# Editing a minibinder against an Enterobacter fimbrial chaperone

Target, a fimbrial biogenesis chaperone from the Enterobacter cloacae complex, possibly a single domain: ILISESAWEEMTCLFAPSLKMAFRTLIKFFYRPVGLKGNPMKAADELTWQLKKAANGYDVVGTNNSPFHVSMTNVWLRDAQGKDVMIDGEMIAPYSTLVYHFPQVNAVQGKGTFQYNYITDLGAYIKRTYNF

Starting minibinder, 93 residues: HPEEEAYEIEFEQIAPNKIRVRLYSEDGEKIVVLNVGQSARLTENIPVSFLDDTDDRAIVLLGGFYLTFDKKNDRVIVQPIGDDDPVVLKKLN

Predicted starting complex, target first:
């Protein structure tokens, strides 16, 4: 069992009228079955990316081809002026697709340049560049 | 095909020495209610035990992890069994 970054909502008194402290907490965690194929430390190497022109701006479509979750802190798409436009990263579930929307980016240089910062099992941050 | 599974689990203290544990999964939800000293299985692979409750904090063992609900400091601490390196979970919105 792996416990990733988790949400929790409150540590407040839930016992009226006792005034005693109580808690209500939501936690996300992963269960990793024995024998999953691949190396969880290298799950990001199984990501594939596609750049698509959208009605407003560009979309970067990420596909996770691994049996592991890949969590990202931030992603960047380089615009026509060479500025890297940053948005918050999200988690991509195993064998799933995620779309990043960049409405601020109206044109790209060449075929486009994308960067992403992901979190390993050991809590390290690794930044990668993908050229379309 | 086998893959890493994601779960959401809610721990709610509903009375002194009593918690409700709600596991959300693709198959729906599983709810158990535990007094201090009681254990149950949320799935065949995920046991849960309510170990202790004081005014300052509550302790749950989830799978191979101690969870400390620190009531005084408004934080949740996770510690794997046999590991000296606890992790404080980040509070989200």
């Amino acid at each position: 069992i792996l416990i990733s970054e988790s949400a929790w909502e409150e540590m407040t008194c839930l016992f009226a009228p006792s005034l005693k402290m109580a808690f209500r907490t939501l936690i996300k965690f992963f269960y990793r079955p024995v024998g999953l194929k691949g190396n969880p430390m290298k799950a990001a190497d199984e990501l594939t990316w596609q750049l698509k022109k959208a009605a407003n701006g560009y979309d970067v479509v990420g596909t996770n081809n691994s049996p592991f979750h890949v969590s990202m802190t931030n992603v960047w798409l380089r615009d026509a002026q060479g500025k890297d436009v940053m948005i918050d990263g999200e988690m991509i579930a195993p064998y799933s697709t995620l779309v990043y929307h960049f409405p601020q980016v109206n044109a790209v240089q060449g075929k486009g340049t994308f960067q992403y910062n992901y979190i390993t099992d050991l809590g390290a941050y690794i930044k990668r560049t993908y050229n379309f | 095909h086998p893959e890493e599974e994601a779960y959401e689990i809610e721990f709610e203290q509903i009375a002194p020495n009593k918690i409700r544990v709600r596991l959300y999964s693709e198959d729906g939800e599983k709810i158990v209610v535990l007094n201090v000293g009681q254990s149950a299985r949320l799935t065949e692979n995920i046991p849960v035990s309510f170990l202790d409750d004081t005014d300052d904090r509550a302790i749950v063992l989830l799978g191979g992890f101690y969870l400390t609900f620190d009531k005084k400091n408004d934080r949740v601490i996770v510690q794997p069994i046999g590991d000296d390196d606890p992790v404080v979970l980040k509070k989200l919105n």

## The site

In the starting design, the binder's first strand paired with the target strand running from F23 to Y31. Binder residues 5, 7, 9, 11 and 13 made the backbone hydrogen bonds, while the side chains between them faced target R24, K28 and F30. The binder's N-terminal loop lay against target P67, H69, P94 and Y95, and its later strands met target F23, F29 and the target's N-terminal segment.

Every structure and binding verdict here was computed, not measured. Each mutant was built from, and compared with, the best design up to that point, called the reference. Edited positions are always the binder's.

## The paired strand and its flanks

The first mutant, E to T at position 10 with F to T at position 65, was predicted to be a far poorer binder than the reference. Binder E10 had formed a salt bridge with target R24, and binder F65 had rested on target I1 and I3. Threonine offers neither the charge of one nor the broad nonpolar face of the other. No reliable pose emerged, and either loss could have been responsible.

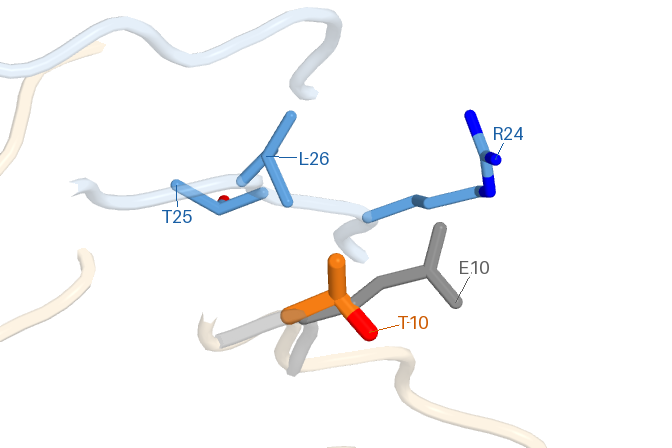
E to T at position 10, placed on the reference pose near target R24, T25 and L26, with the old side chain gray, the new one orange and target residues blue. Dashes in these pictures mark polar contacts in a single prediction; a bond that most other predictions lack is treated as absent in the text.

For E to R at position 10 with E to A at position 12, the takeaway was that predicted binding deteriorated sharply. Both glutamates had lain against target R24. The edits removed their negative charges and put a positive one beside that arginine, so repulsion is a plausible cause, though the complex was too uncertain to show it.

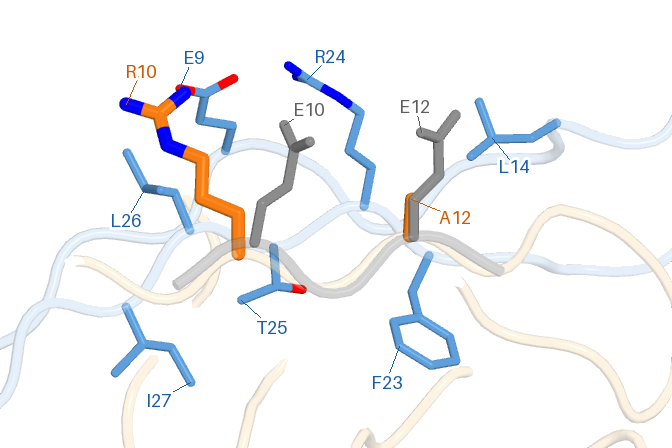
E to R at position 10 and E to A at position 12, placed on the reference pose near target F23, R24 and L26.

E to D at position 5 with F to I at position 69 was computed to be unfavorable for binding. Binder E5 had paired with the backbone of target Y31 and leaned on that residue, while binder F69 had covered target F23 and T25. Aspartate is shorter than glutamate and suits strands poorly, and isoleucine lacks a flat ring. Without a dependable pose, neither edit could be singled out.

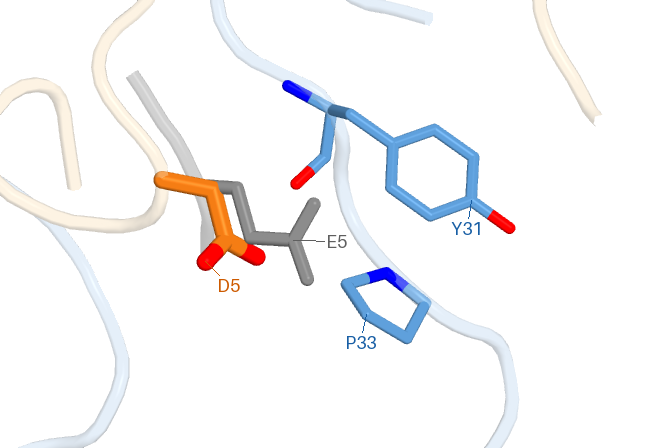
E to D at position 5, placed on the reference pose near target Y31 and P33.

## The rim near target W8 and M21

R to Q at position 75 yielded a binder expected to grip the target about as firmly as the reference. The arginine had only grazed target W8, and the glutamine made no consistent contact, so there was apparently little to lose. The reference stayed unchanged.

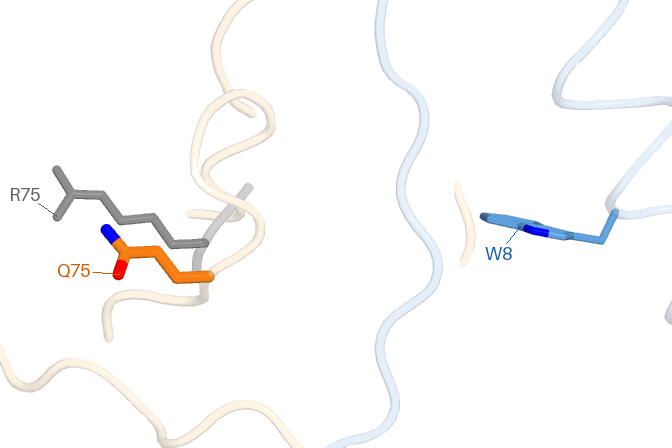
R to Q at position 75, beside target W8.

Incorporating N to W at position 45 and D to W at position 74 did not appreciably alter predicted affinity. Position 45 traded target Y31 for I1, and position 74 went from brushing target W8 to lying on C13 and F15. Elsewhere, binder E8 gained a salt bridge with target K28, and binder F65 reached target F29 as binder Y7 and I9 lost their packing on it. Gains and losses may have cancelled, and neither tryptophan was kept.

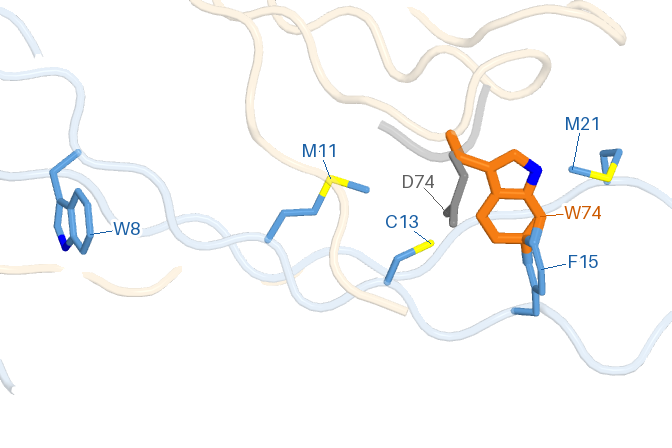
D to W at position 74, near target W8, C13 and F15.

With K to R at position 71, the binder was predicted to be on par with the reference. Like the lysine, the arginine lay on target M21 and hydrogen-bonded to its backbone, but it no longer touched target F23. Binder I19 also left target F23, while binder N17 and D53 gained polar contacts with target K20. Either long, basic side chain seemed to serve, and lysine stayed.

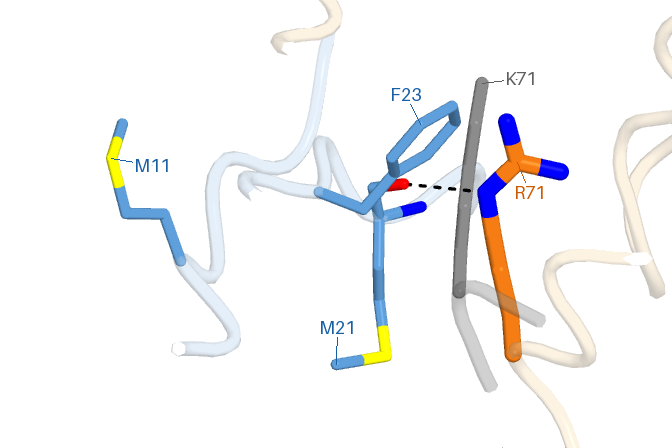
K to R at position 71, near target M11, M21 and F23.

## The first strand and the N-terminal loop

The takeaway for Y to D at position 7 with K to R at position 71 was a steep fall in predicted binding, with no trustworthy pose. Since the arginine alone had been neutral, position 7 was the likely cause. Binder Y7 had paired with the backbone of target F29 and packed against target F29 and Y31. Aspartate would put a short, charged group among those rings and might weaken the strand itself.

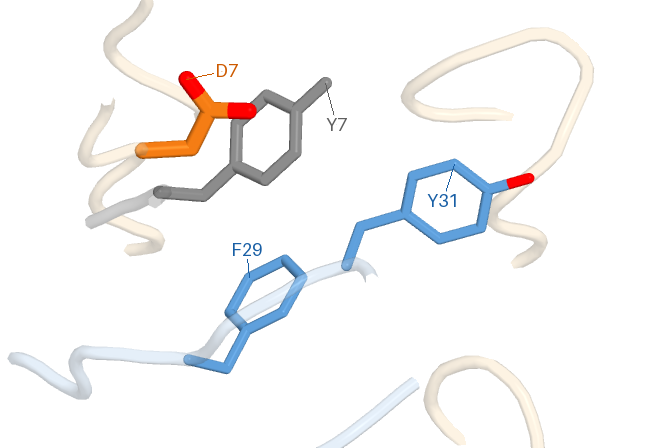
Y to D at position 7, placed on the reference pose near target F29 and Y31.

E to Y at position 3 with E to Y at position 8 was predicted to be favorable for binding. Binder Y3 kept the glutamate's neighbors, target P67, P94 and Y95, and an aromatic ring generally stacks well on prolines. Binder Y8 kept the packing on target K28, added a hydrogen bond to it and reached target L26. The credit could not be divided, and both tyrosines entered the new reference.

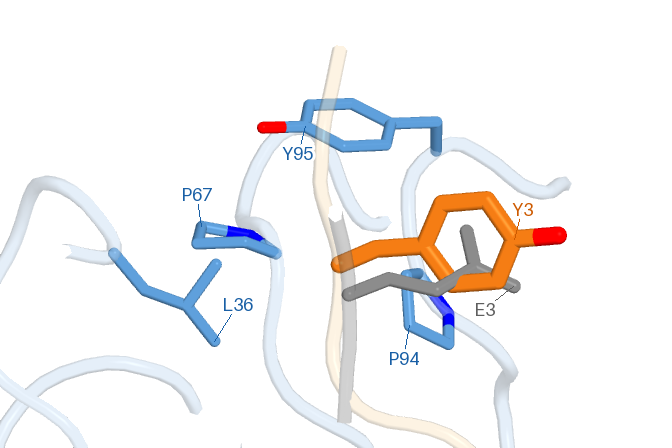
E to Y at position 3, near target L36, P67, P94 and Y95.

E to D at position 5 with R to A at position 75 gave a binder expected to hold the target far less firmly, and no pose could be assigned with confidence. Binder R75 had no steady target contact and had already tolerated glutamine. Suspicion therefore fell on aspartate at position 5, where the strand paired with target Y31, although an effect of alanine on the binder's fold was not excluded.

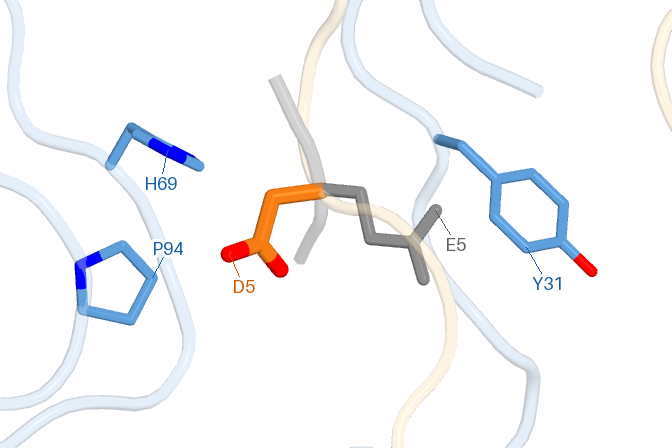
E to D at position 5, placed on the reference pose near target Y31, H69 and P94.

Introducing E to L at position 12 and F to S at position 65 greatly reduced predicted affinity. Binder E12 had lain along target R24, and binder F65 had covered target I1, L2 and I3. Leucine removed a charge that complemented the arginine, and serine removed the ring from a nonpolar patch. The pose was unresolved, as in the earlier mutants that changed either position, but none had tested one alone.

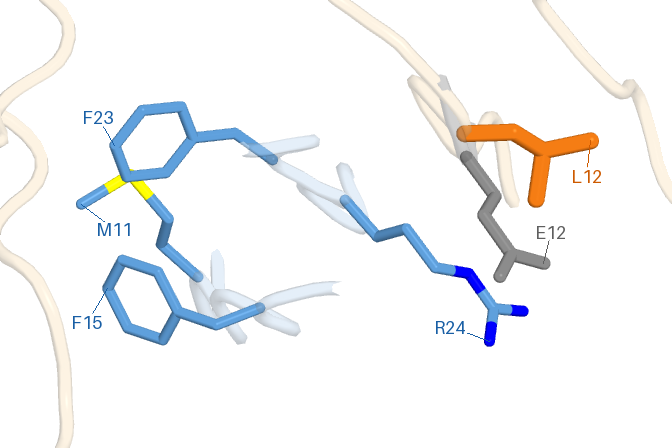
E to L at position 12, placed on the reference pose near target F23 and R24.

The mutant with E to Y at position 4 and L to F at position 67 was likely, by prediction, a much poorer binder than the reference. Binder E4 had formed a salt bridge with target R32, hydrogen-bonded to the side chain and backbone of target H69, paired with the backbone of target P67, and packed on target F30 and F68. Tyrosine could hardly reproduce that charged network. Binder L67 had only skimmed target I3 and I27, though a larger ring there might have caused crowding. No credible pose was available to separate these explanations.

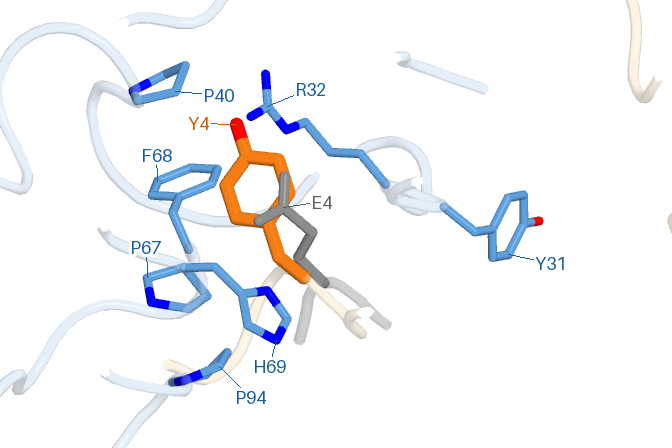
E to Y at position 4, placed on the reference pose near target R32, P67, F68 and H69.

For P to L at position 2 with E to D at position 5, predicted binding deteriorated severely and the pose was again uncertain. Binder P2 had touched target L36, a contact that leucine could in principle also make. Aspartate at position 5 had now accompanied a loss with three different partner edits, making it the likelier culprit, perhaps by unsettling the pairing with target Y31.

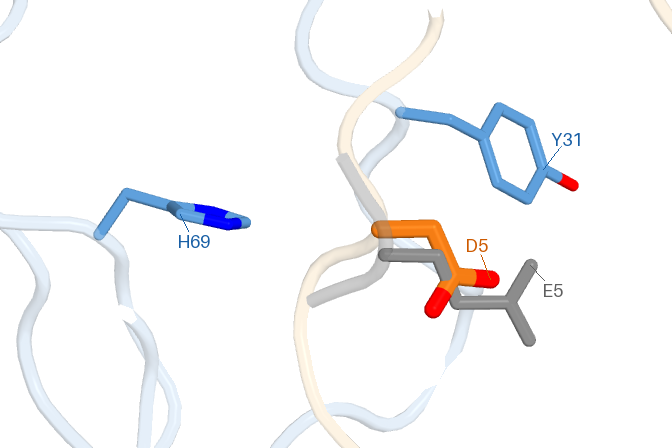
E to D at position 5, near target Y31 and H69.

E to K at position 5 with D to Q at position 74 was favorable for modelled binding. Binder K5 preserved the backbone pairing with target Y31 but lost the packing on it, while binder Y7 gained such packing. Binder Q74 just reached target M11 and C13, where the aspartate had had no steady contact, and binder Y8 and Y24 left target L26. These shifts did not clearly explain the gain. Position 5 evidently did not need an acid, and may instead prefer a long side chain suited to a strand. Both edits were carried into the new reference.

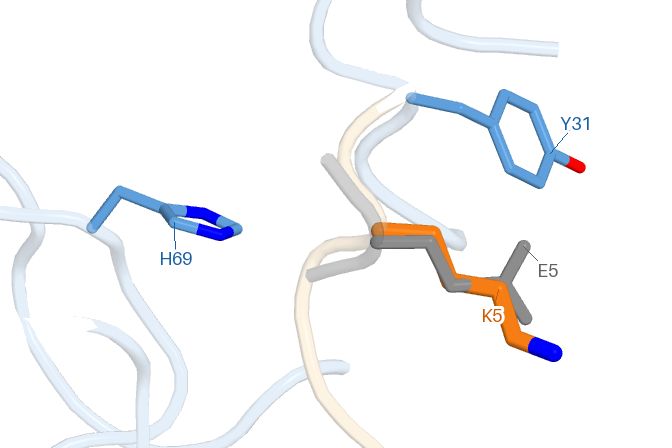
E to K at position 5, near target Y31 and H69.

E to Y at position 4 with I to G at position 9 produced a binder predicted to grip far less firmly, with no settled pose. The tyrosine again removed the carboxylate that had engaged target R32 and H69. Binder I9 had paired with the backbone of target I27 and packed on target F29; glycine has no side chain to pack and tends to loosen a strand. Either edit might have been enough.

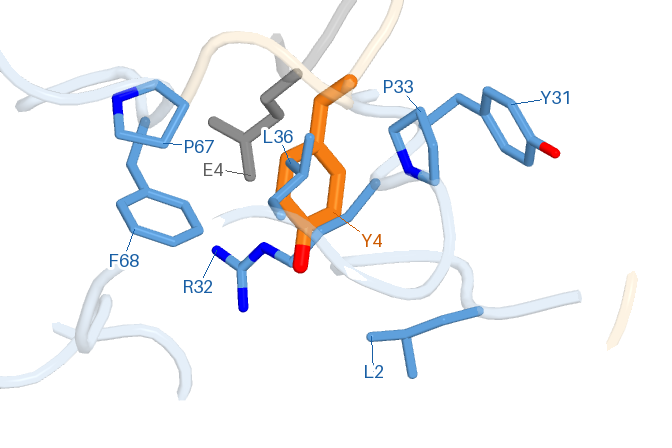
E to Y at position 4, placed on the reference pose near target Y31, R32, P67 and F68.

## The surfaces around target F23, R24 and F30

Incorporating F to Y at position 11 and F to S at position 69 lowered predicted affinity. Binder Y11 kept the backbone pairing with target T25, but its packing shifted from target I27 to F23 and T25. Binder S69 still touched target F23 but lost T25. The hydrogen bonds from binder K71 to target M21 and from binder Y8 to target K28 also disappeared. Both edits made a largely nonpolar contact more polar, which may account for the decline.

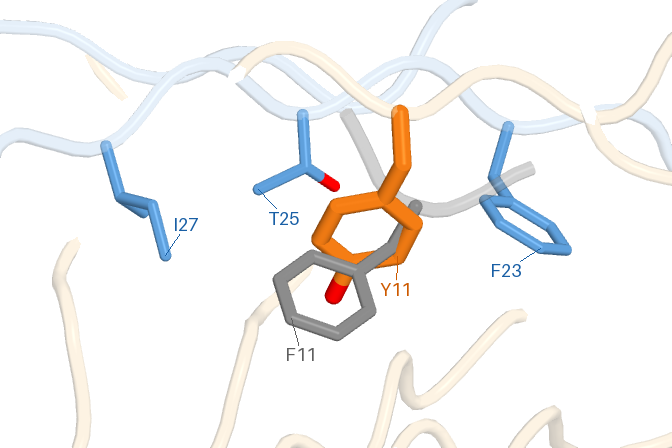
F to Y at position 11, near target F23, T25 and I27.

With A to L at position 6, the binder was predicted to be better than the reference. The alanine had touched target F30 and H69; the leucine kept both and extended to target K28 and M91. It appeared to fill nonpolar space that a methyl group had left open. Binder K5 also came to rest on target Y31, while binder Y8 lost its hydrogen bond to target K28. This gain belonged to a single edit, and the mutant became the reference.

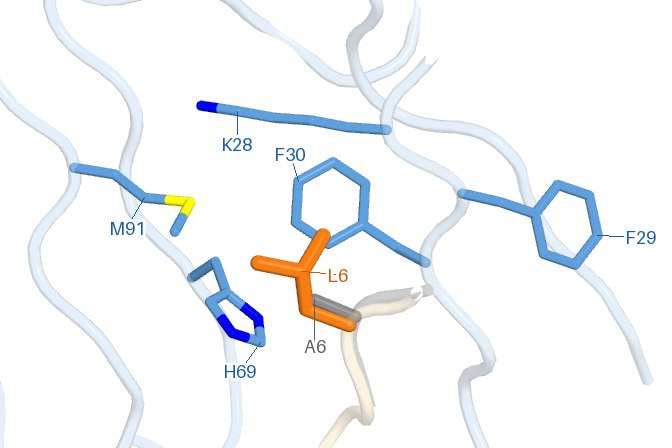
A to L at position 6, near target K28, F30, H69 and M91.

The takeaway for E to M at position 10 with Q to F at position 13 was a large drop in predicted binding. Binder M10 packed on target R24 and L26 but could not keep the salt bridge, and binder E12 formed one with target R24 instead. Binder F13 retained its backbone pairing and packing with target F23 but lost target A22, while binder I19 and A58 left target F23. The missing charge, the bulky new ring or both may have been to blame.

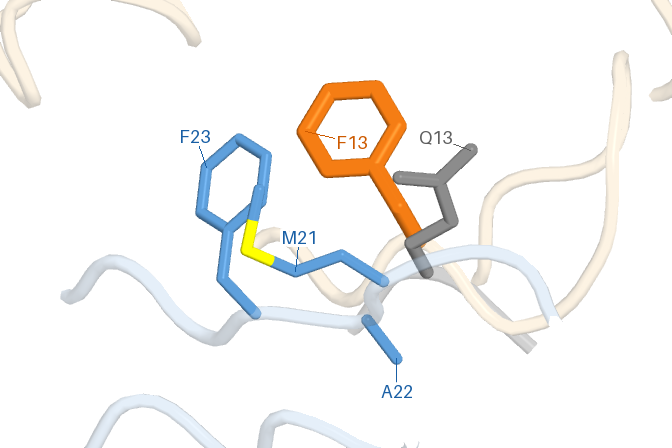
Q to F at position 13, near target M21, A22 and F23.

E to D at position 12 was unfavorable for predicted binding. The aspartate still lay against target R24, but farther away binder F65 lost target S4 and F29, and binder K90 lost target Y125. The local contacts did not explain the result. As the charge was unchanged, glutamate's extra reach or better fit to a strand may have mattered. The reference kept its glutamate.

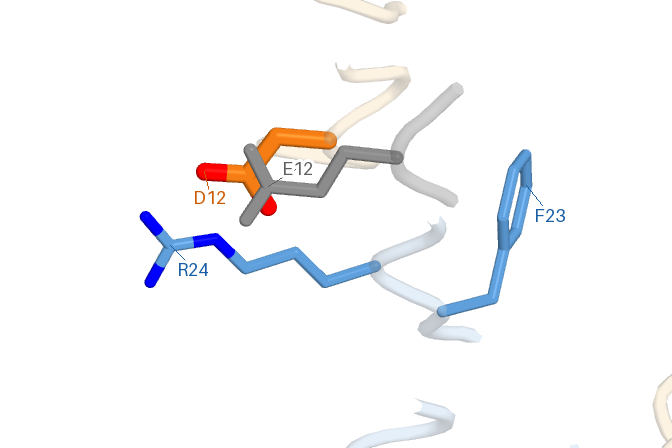
E to D at position 12, near target F23 and R24.

## The whole interface

The best design overall was the mutant that introduced leucine at position 6. It carried E to Y at positions 3 and 8, E to K at position 5, A to L at position 6 and D to Q at position 74. Its modelled interface was confident, and it was predicted to bind far better than the starting design.

Final minibinder: HPYEKLYYIEFEQIAPNKIRVRLYSEDGEKIVVLNVGQSARLTENIPVSFLDDTDDRAIVLLGGFYLTFDKKNQRVIVQPIGDDDPVVLKKLN

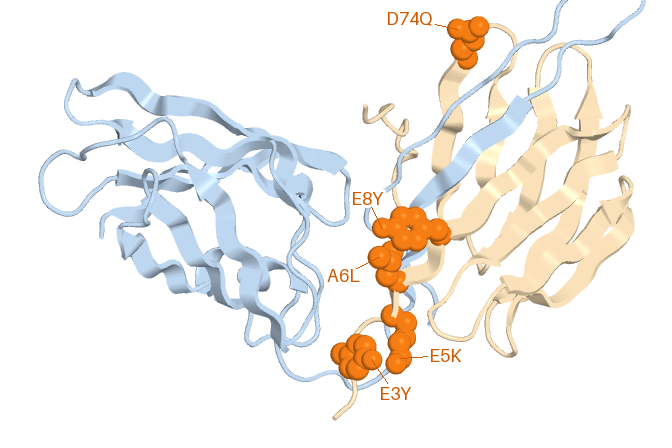
The final complex, with the target pale blue, the binder pale orange and the side chains that differ from the start as orange spheres.

## What this target wants

The predictions favored an unbroken binder strand paired with target F23 to Y31, with aromatic or nonpolar side chains at binder positions 7, 9 and 11 against target Y31, F29 and I27. On the strand's other face, they favored leucine at position 6, reaching target F30 and M91. Tyrosines at positions 3 and 8 were favored as a pair, as were lysine at 5 and glutamine at 74.

They also favored keeping glutamate at binder position 4 for target R32 and H69, glutamates at 10 and 12 beside target R24, and phenylalanines at 65 and 69 over the target's N-terminal segment and F23. Apart from position 12, that support came only from paired edits. The rim was more forgiving, accepting arginine at 71, glutamine at 75, and tryptophans at 45 and 74 together, without predicted gain.

The predictions argued against aspartate at strand positions 5, 7 and 12. Less directly, they disfavored glycine at 9, tyrosine at 4, phenylalanine at 13, loss of the acid at 10, and small polar residues in place of the phenylalanines at 65 and 69.